A glycine, lacking any side chain, left an open spot on a helix of the target, V-type ATP synthase subunit F. Around it lay a site of mixed hydrophobic and charged residues, faced by a 90-residue minibinder built from strands and a helix.

Target sequence: MIVLGNRDFATGMLLAGVKKSFVFENRENAVEVLREIPRDEFIIANASVINSVPELEQFSNVVSIPDEVEDFGKIDDLQHIIKSVVGIELEV

Starting binder: SERRTVTLEDDGEEITYTVTIEEDDDDTVVFNAYLKRKGKKERLVARATFKKDGNKLILLEEYVAEDANEEAKAVSKIINIVAAAMKILQ

Predicted structure:
């Protein structure tokens, strides 16, 4: 599992224990990060990042996270999405 | 209680984020977030108190530093992300 997200999301995931969490800066830097990543790797990315990086279409397992996760209704949605990705990766 | 620290670069400056997680009683958890820039004292920039309700966290209280700039607001968002992710990744 790899995170490619905005600063807040990528930083929060690092603090939560994700080892491969990268802050999105621009498409060119994102392409450099993605170059070494297997195309069947699970990638969690903010919706805005996915829109900015068409190269993500080459990956089989991209999971979109909303850009704004400030309120608690969205915390529950975020938990469900992350649980789905982590659950799939651990079972495989 | 837990303490987690990440150091990142922001525009050539080193920024350290620290989150502490403390459980009070069986149904309350408190997240404190600190920010440290090189050469400055670590300071508390955000705190959130949640009630545990099964697998859900319900916000009871929130503090964001009064001299809040975009950094303090960003750290408050970071607390929410950590709270959502840690129950799953642990």
């Amino acid at each position: 599992m790899i995170v490619l997200g905005n600063r807040d999301f990528a930083t929060g995931m690092l603090l939560a224990g994700v080892k491969k969490s990268f802050v999105f800066e621009n498409r060119e830097n994102a392409v450099e990060v993605l170059r070494e990543i297997p195309r069947d790797e699970f990638i969690i990315a903010n919706a805005s990042v996915i829109n900015s990086v068409p190269e993500l279409e080459q990956f089989s397992n991209v999971v979109s996270i909303p850009d704004e996760v400030e309120d608690f209704g969205k915390i529950d949605d975020l938990q469900h999405i992350i649980k789905s990705v982590v659950g799939i990766e651990l079972e495989v | 209680s837990e303490r987690r620290t990440v150091t990142l670069e922001d525009d050539g400056e080193e920024i350290t984020y620290t989150v502490t997680i403390e459980e009070d009683d069986d149904d309350t958890v408190v997240f404190n977030a600190y920010l440290k820039r090189k050469g400055k004292k670590e300071r508390l920039v955000a705190r959130a108190t949640f009630k545990k309700d099964g697998n859900k966290l319900i916000l009871l209280e929130e503090y964001v530093a009064e001299d809040a700039n975009e950094e303090a607001k960003a750290v408050s968002k970071i607390i929410n992300i950590v709270a959502a992710a840690m129950k799953i990744l642990q």

All structures and outcomes here were computed predictions, with no affinity measurements behind them. Each trial altered the template, meaning the best design up to that point, and was compared with it.

## Trial 1: F50V

Phe50, on the binder's fourth strand, only grazed target Phe72 and Ile75. With F50V, the design came out behind in the prediction. Valine made no steady target contact, and binder Leu59 lost its contact with target Phe72, so the large ring may have supported this edge of the interface.

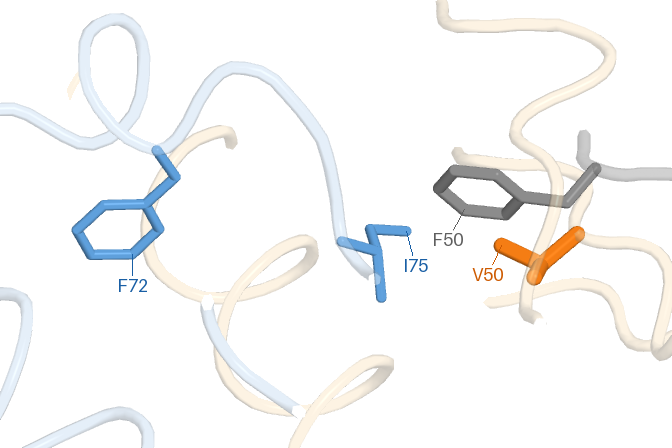
F50V beside target Phe72 and Ile75, with the old side chain gray, the new one orange and target residues blue. The close-ups each come from a single predicted structure, whose polar contacts are dashed; the description keeps to bonds found in a majority of the models.

## Trial 2: V82R

V82R replaced a valine on the binder's helix that rested against target Gly12 and Leu15. The modelled interface deteriorated sharply, and the binder could no longer be placed with confidence. A long, charged side chain probably found neither room nor a compensating charge where the helices met.

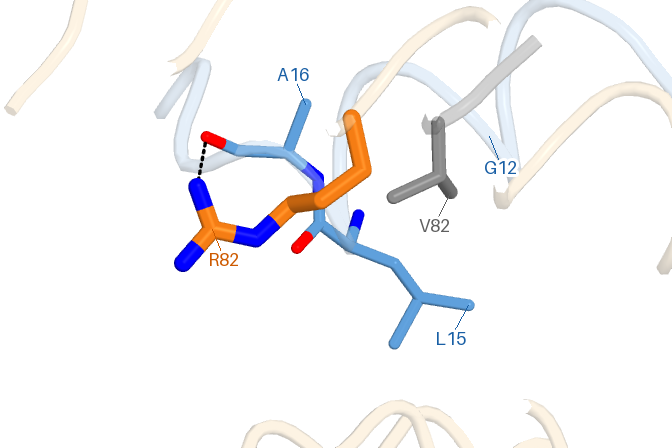
V82R with target Gly12, Leu15 and Ala16.

## Trial 3: K77I+N80Q+A85K

All three changes fell on the binder's helix. Lys77 had formed salt bridges with target Asp8 and Glu70, Asn80 had touched target Ile75, and Ala85 had brushed target Met13, Ala16 and Ile82. The variant was expected to be a much weaker binder. No reliable arrangement emerged; lost charge pairing or a lysine forced among hydrophobic groups could each explain that.

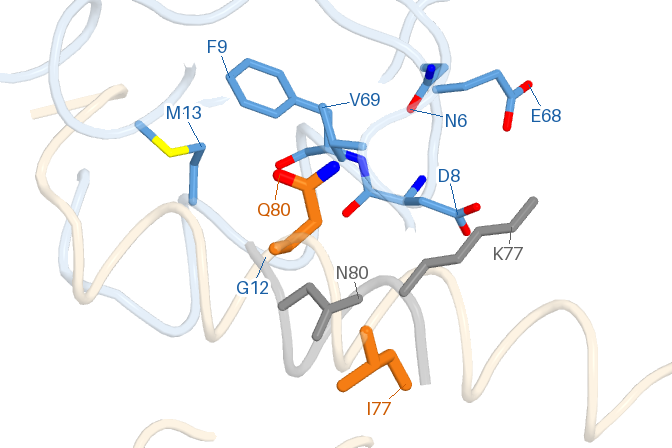
N80Q and K77I, overlaid on the earlier design's pose, near target Asp8, Phe9 and Val69.

## Trial 4: R4E+V82P+A84P

Binder Arg4 hydrogen-bonded to the backbone of target Leu15 and Ala16, while binder Val82 met target Gly12 and Leu15, and binder Ala84 met target Leu78. R4E+V82P+A84P came out far behind in the prediction, with no dependable placement. Prolines lack the backbone hydrogen that a helix needs, and glutamate cannot donate arginine's hydrogen bonds, so several causes were plausible.

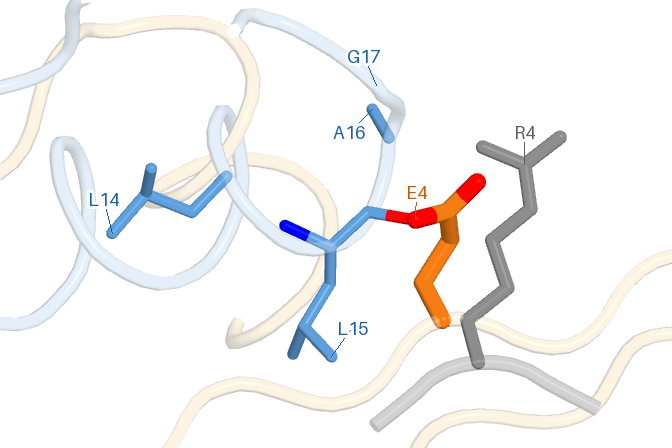
R4E, overlaid on the earlier design's pose, with target Leu14, Leu15, Ala16 and Gly17.

## Trial 5: N80Q+V82S+M86Y

On the binder's helix, Asn80 lay against target Ile75, Val82 against target Gly12 and Leu15, and Met86 against target Ala16. After N80Q+V82S+M86Y, the modelled interface deteriorated. The serine hydrogen-bonded to the backbone of target Gly12, but the glutamine and tyrosine only skimmed their partners. The new bond perhaps failed to repay looser packing and the cost of burying a hydroxyl.

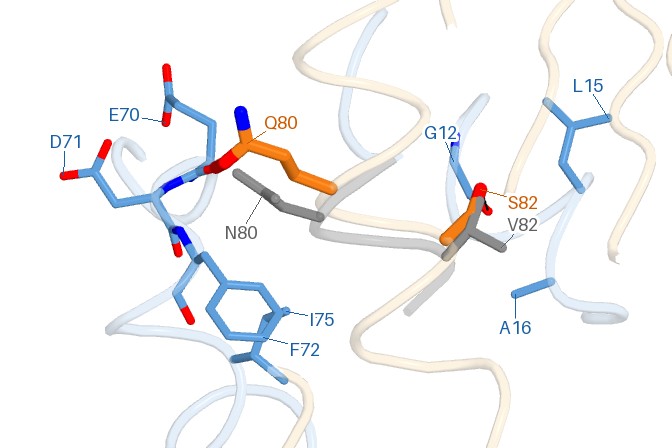
N80Q and V82S with target Gly12, Leu15 and Ile75.

## Trial 6: I81V

I81V trimmed one carbon from a binder helix residue that contacted target Asp8, Phe9, Gly12, Met13 and Val69. The design came out ahead in the prediction and became the template. Valine kept target Phe9, Gly12 and Met13 and added Glu70 and Leu78. Binder Lys77 also gained a salt bridge to target Asp71, and binder Leu89 reached target Vaal18's neighbourhood, touching Val18 itself. The smaller hydrophobic group may have let the helix settle more comfortably.

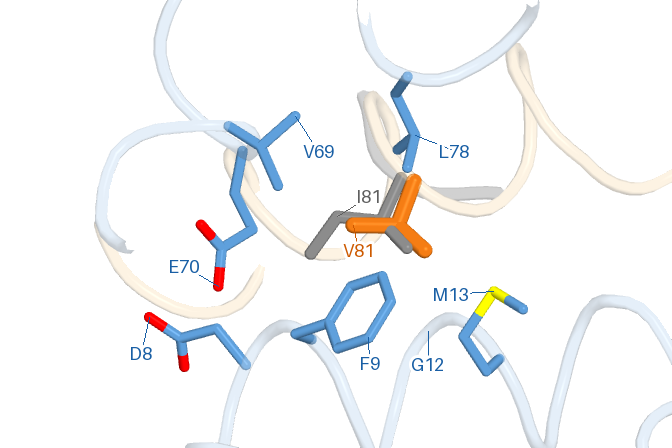
I81V among target Phe9, Gly12, Met13, Glu70 and Leu78.

## Trial 7: K77Y+I88Y

Binder Lys77 touched target Asp8 and Glu70 and paired with Asp71; binder Ile88 lay along target Gln79, Ile82, Lys83 and Val86. K77Y+I88Y was expected to give a weaker binder. Tyr77 met target Asp8, Phe9 and Val69 and hydrogen-bonded to the backbone of Pro66, while binder Tyr88 kept only target Lys83 and Val86. Either the missing salt bridge or the reduced packing could have been responsible.

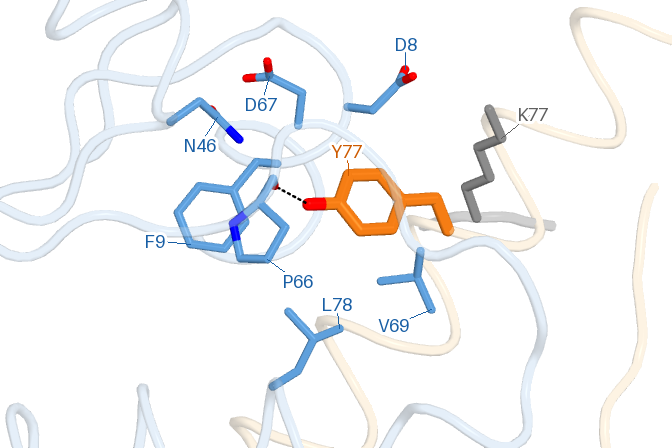
K77Y with target Asp8, Phe9, Pro66 and Val69.

## Trial 8: V64P+K87F

Neither Val64, in a binder loop, nor Lys87, on its helix, touched the target steadily. With V64P+K87F the modelled interface improved, and both changes were carried forward. The new residues made no steady target contact either, so contacts did not explain the gain. Proline can stiffen a loop, but its effect was not isolated.

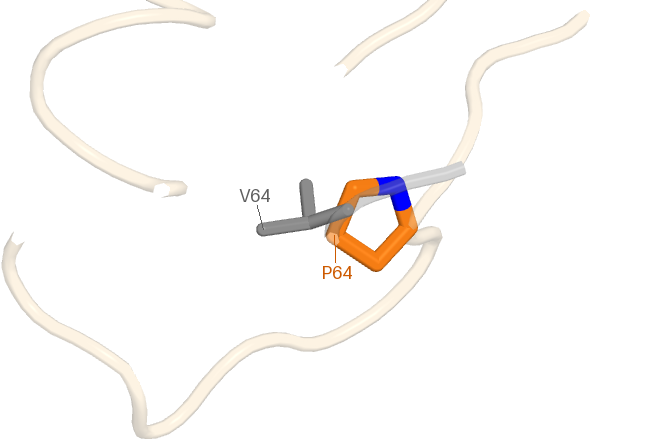
V64P, with no target residue near enough to draw.

## Trial 9: E9R+V81H

The backbone of binder Glu9 hydrogen-bonded to target Arg7, and binder Val81 nestled among target Phe9, Gly12, Met13 and Leu78. E9R+V81H came out far behind in the prediction. The backbone bond survived, but histidine exchanged target Gly12 and Met13 for Asp8 and Val69. Its polar ring probably suited the pocket poorly, though a new positive charge near target Arg7 may also have hurt.

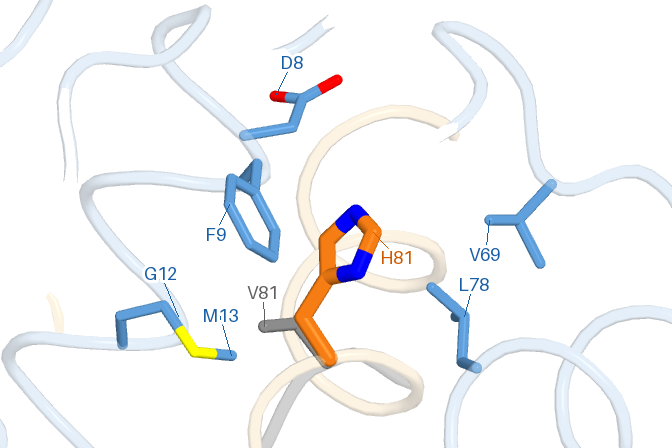
V81H with target Asp8, Phe9, Gly12, Met13, Val69 and Leu78.

## Trial 10: T5V+I78L

Binder Thr5 lightly touched target Leu15, and binder Ile78 sat against target Asp8 and Thr11. T5V+I78L made the modelled interface deteriorate greatly. The valine remained peripheral, whereas the leucine left target Asp8 to lie on Thr11 and Leu15. The backbone bond from binder Glu9 to target Arg7 also vanished. Altered side-chain branching at position 78 was a plausible, unisolated cause.

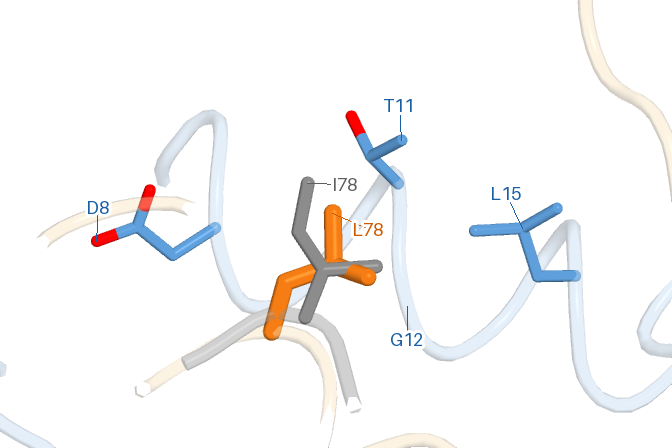
I78L with target Asp8, Thr11, Gly12 and Leu15.

## Trial 11: A74K+I79M

Binder Ala74 just reached target Asp8, and binder Ile79 had no steady target partner. A much weaker binder was expected from A74K+I79M. The lysine only grazed target Arg7 and Asp8, and the methionine stayed out of the interface. These contacts did not account for so large a loss.

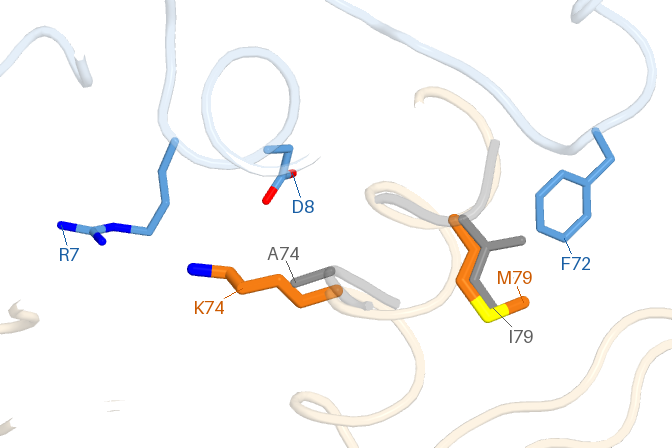
A74K and I79M with target Arg7, Asp8 and Phe72.

## Trial 12: V81I

V81I restored the binder's original isoleucine where valine touched target Phe9, Gly12, Met13 and Leu78. It came out behind in the prediction. Isoleucine reached target Asp8 and Glu70 but lost Leu78, and binder Lys77 no longer rested on target Asp8. As in trial 6, the extra carbon seemed to hinder the helix's seating.

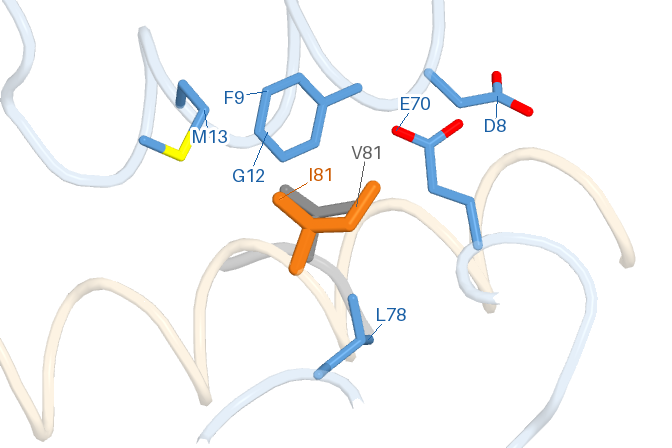
V81I among target Asp8, Phe9, Gly12, Met13, Glu70 and Leu78.

## Trial 13: D10E+V82A+A85G

Binder Asp10 formed a salt bridge with target Arg7. On the binder's helix, Val82 covered target Gly12 and Leu15, and Ala85 brushed target Met13, Ala16 and Ile82. The D10E+V82A+A85G variant was expected to be a stronger binder and became the template.

Glutamate kept the salt bridge, alanine rested on target Gly12 alone, and glycine skimmed target Ala16 and Ile82. New backbone hydrogen bonds joined binder Asn55 to target Lys83 and binder Leu57 to target Gln79. Smaller side chains may have allowed a closer approach, although no single change could be credited.

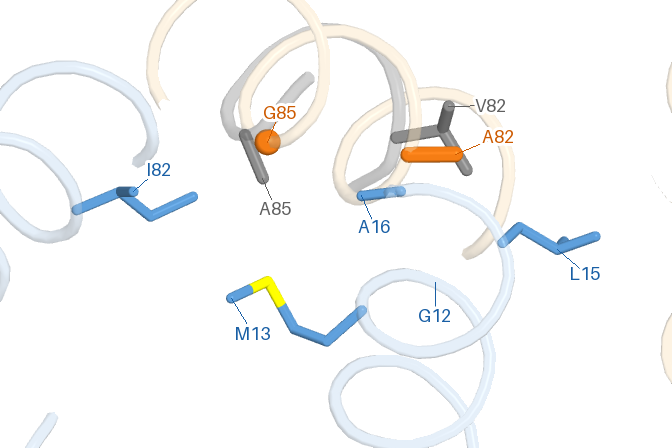
V82A and A85G with target Gly12, Met13, Leu15, Ala16 and Ile82.

## Trial 14: T5S+A82I

Binder Thr5 lay at the fringe of target Leu15, and binder Ala82 sat on target Gly12. Under T5S+A82I the modelled interface deteriorated severely. The serine stayed marginal and the isoleucine added target Leu15, but the backbone bonds from binder Asn55 and Leu57 disappeared. Bulk opposite the glycine probably wedged the proteins apart, gaining a local contact at the expense of others, though T5S could have contributed.

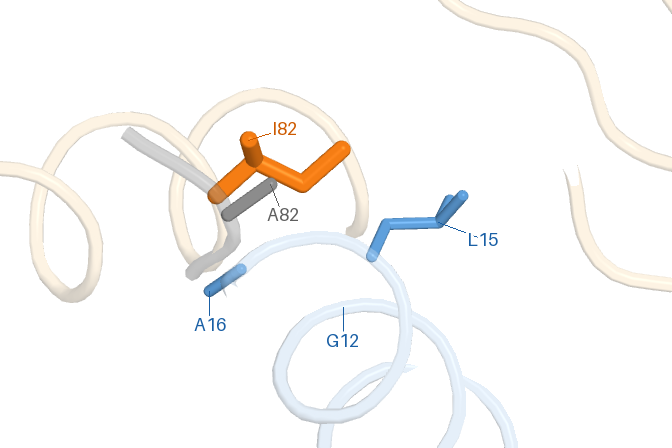
A82I with target Gly12, Leu15 and Ala16.

## Trial 15: E10D+V81I+I88L

In the binder, Glu10 paired with target Arg7, Val81 occupied the pocket by target Phe9 and Met13, and Ile88 touched target Gln79, Ile82 and Lys83. In the prediction, E10D+V81I+I88L came out far behind. Aspartate and leucine kept the same partners, while isoleucine traded target Glu70 for Asp8. V81I alone had cost less in an earlier template, so its companions or the altered surroundings presumably added to the loss.

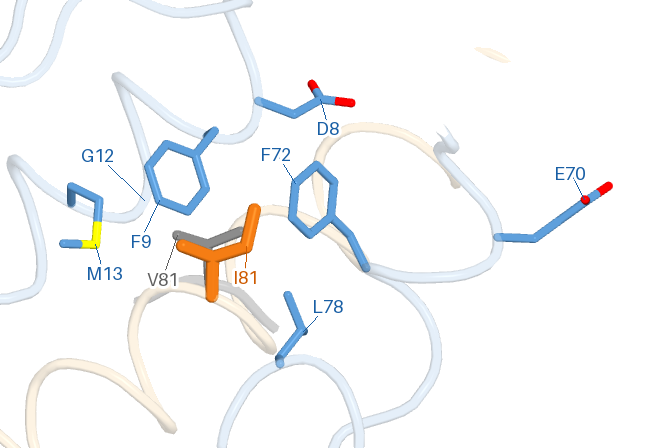
V81I with target Asp8, Phe9, Gly12, Met13 and Glu70.

## Trial 16: L57V+E62F+K77Q

Binder Leu57 made a backbone hydrogen bond to target Gln79, binder Glu62 touched target Phe72, and binder Lys77 lay among target Asp8, Glu70 and Asp71. With L57V+E62F+K77Q, a weaker binder was expected. Valine preserved the backbone bond, but phenylalanine found no steady partner. Glutamine hydrogen-bonded to the backbone of target Val69, perhaps a poor substitute for the salt bridge to Asp71.

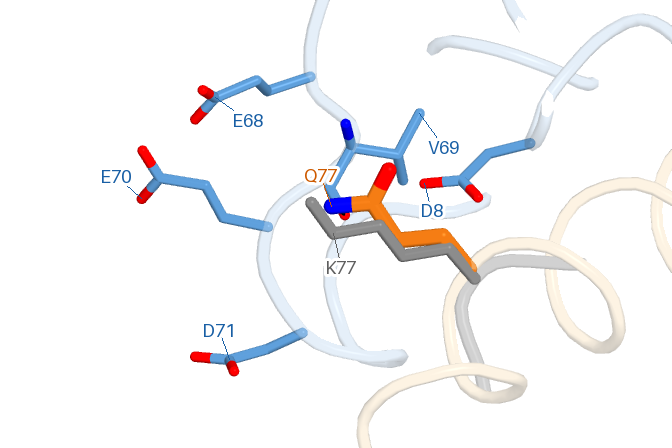
K77Q with target Asp8, Val69, Glu70 and Asp71.

## Trial 17: Y17N+K77Y+A84L

The binder's Tyr17 met target Thr11, its Lys77 the target's acidic cluster, and its Ala84 target Leu78. The modelled interface deteriorated with Y17N+K77Y+A84L. Asparagine retained target Thr11, and leucine added target Ile75 and Gln79. Tyrosine again lay on target Asp8, Phe9 and Val69, and binder Val81 again lost target Glu70 and Leu78. This echo of trial 7 implicated K77Y without isolating it.

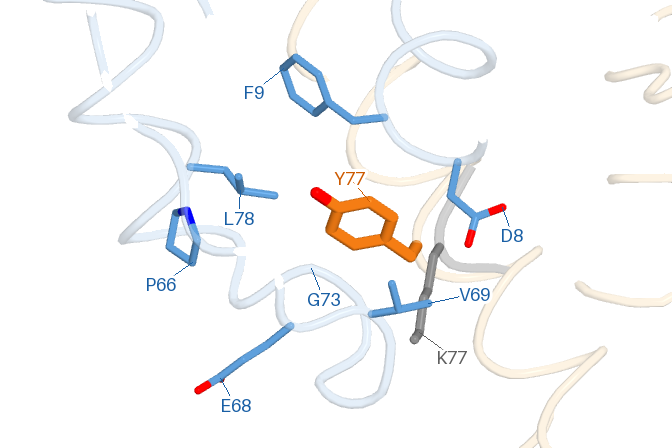
K77Y near target Asp8, Phe9, Val69 and Leu78.

## Trial 18: V81N

V81N put an amide where the binder's valine contacted target Phe9, Gly12, Met13, Glu70 and Leu78. The result was expected to be a far weaker binder. Asparagine hydrogen-bonded to the backbone of target Asp8 but kept only Phe9 of the former partners. The pocket apparently needed hydrophobic character as well as modest size.

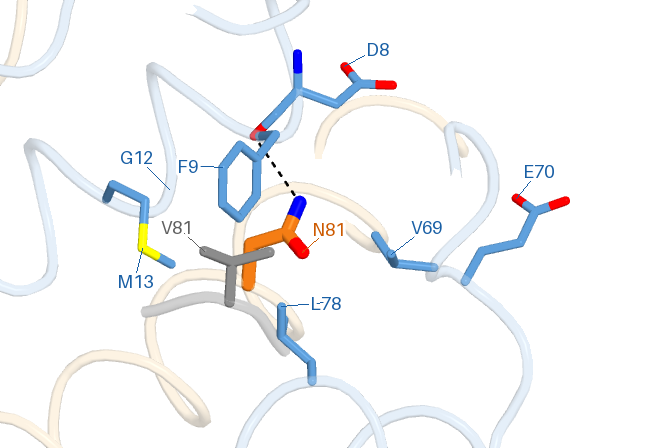
V81N among target Asp8, Phe9, Gly12, Met13 and Leu78.

## Trial 19: I78V

I78V shortened the binder isoleucine lying against target Asp8 and Thr11. The design came out far behind in the prediction. Valine kept both partners, yet binder Lys77 lost its salt bridge to target Asp71 and binder Val81 lost target Glu70. Together with trial 10, this suggested that isoleucine's length and branching both helped position the helix.

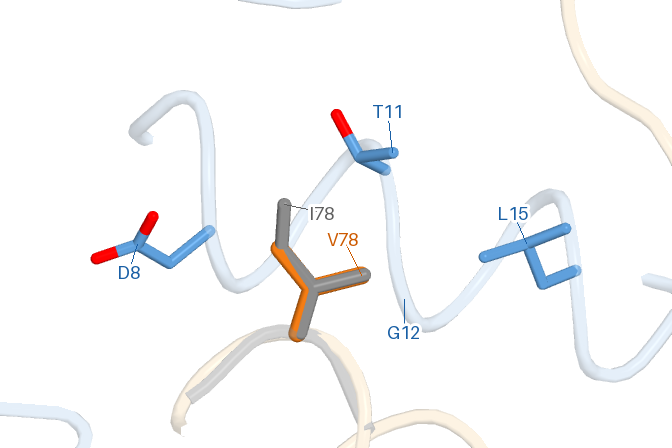
I78V with target Asp8, Thr11, Gly12 and Leu15.

## The design and the target's preferences

The best design was the template from trial 13, carrying D10E+V64P+I81V+V82A+A85G+K87F. It came out far ahead of the start in the prediction, with a confidently modelled interface.

Final sequence: SERRTVTLEEDGEEITYTVTIEEDDDDTVVFNAYLKRKGKKERLVARATFKKDGNKLILLEEYPAEDANEEAKAVSKIINVAAAGMFILQ

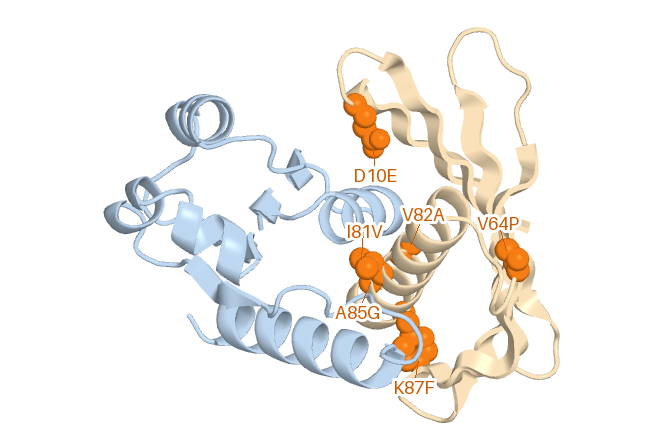
The whole final complex, with the target pale blue, the binder pale orange and side chains that differ from the start as orange spheres.

The predictions favored a binder helix with compact, nonpolar side chains facing target Gly12. The firmest evidence came from single changes: valine beat both isoleucine and asparagine at binder position 81, isoleucine beat valine at 78, and phenylalanine beat valine at 50, beside target Ile75. Alanine at 82 and glycine at 85 were favored as part of a group, as were Pro64 and Phe87 away from the target.

Around that core, the favored binder set Lys77 among target Asp8, Glu70 and Asp71, an acidic residue at position 10 against target Arg7, and Ile88 along target Gln79, Ile82 and Lys83. Binder Arg4 held the backbone of target Leu15 and Ala16. These positions were changed only in combinations, so their preferences were less certain. The predictions argued against bulky or polar groups at binder positions 81 and 82, reshaping Ile78, removing the charge at 77 and, more tentatively, placing prolines in the helix.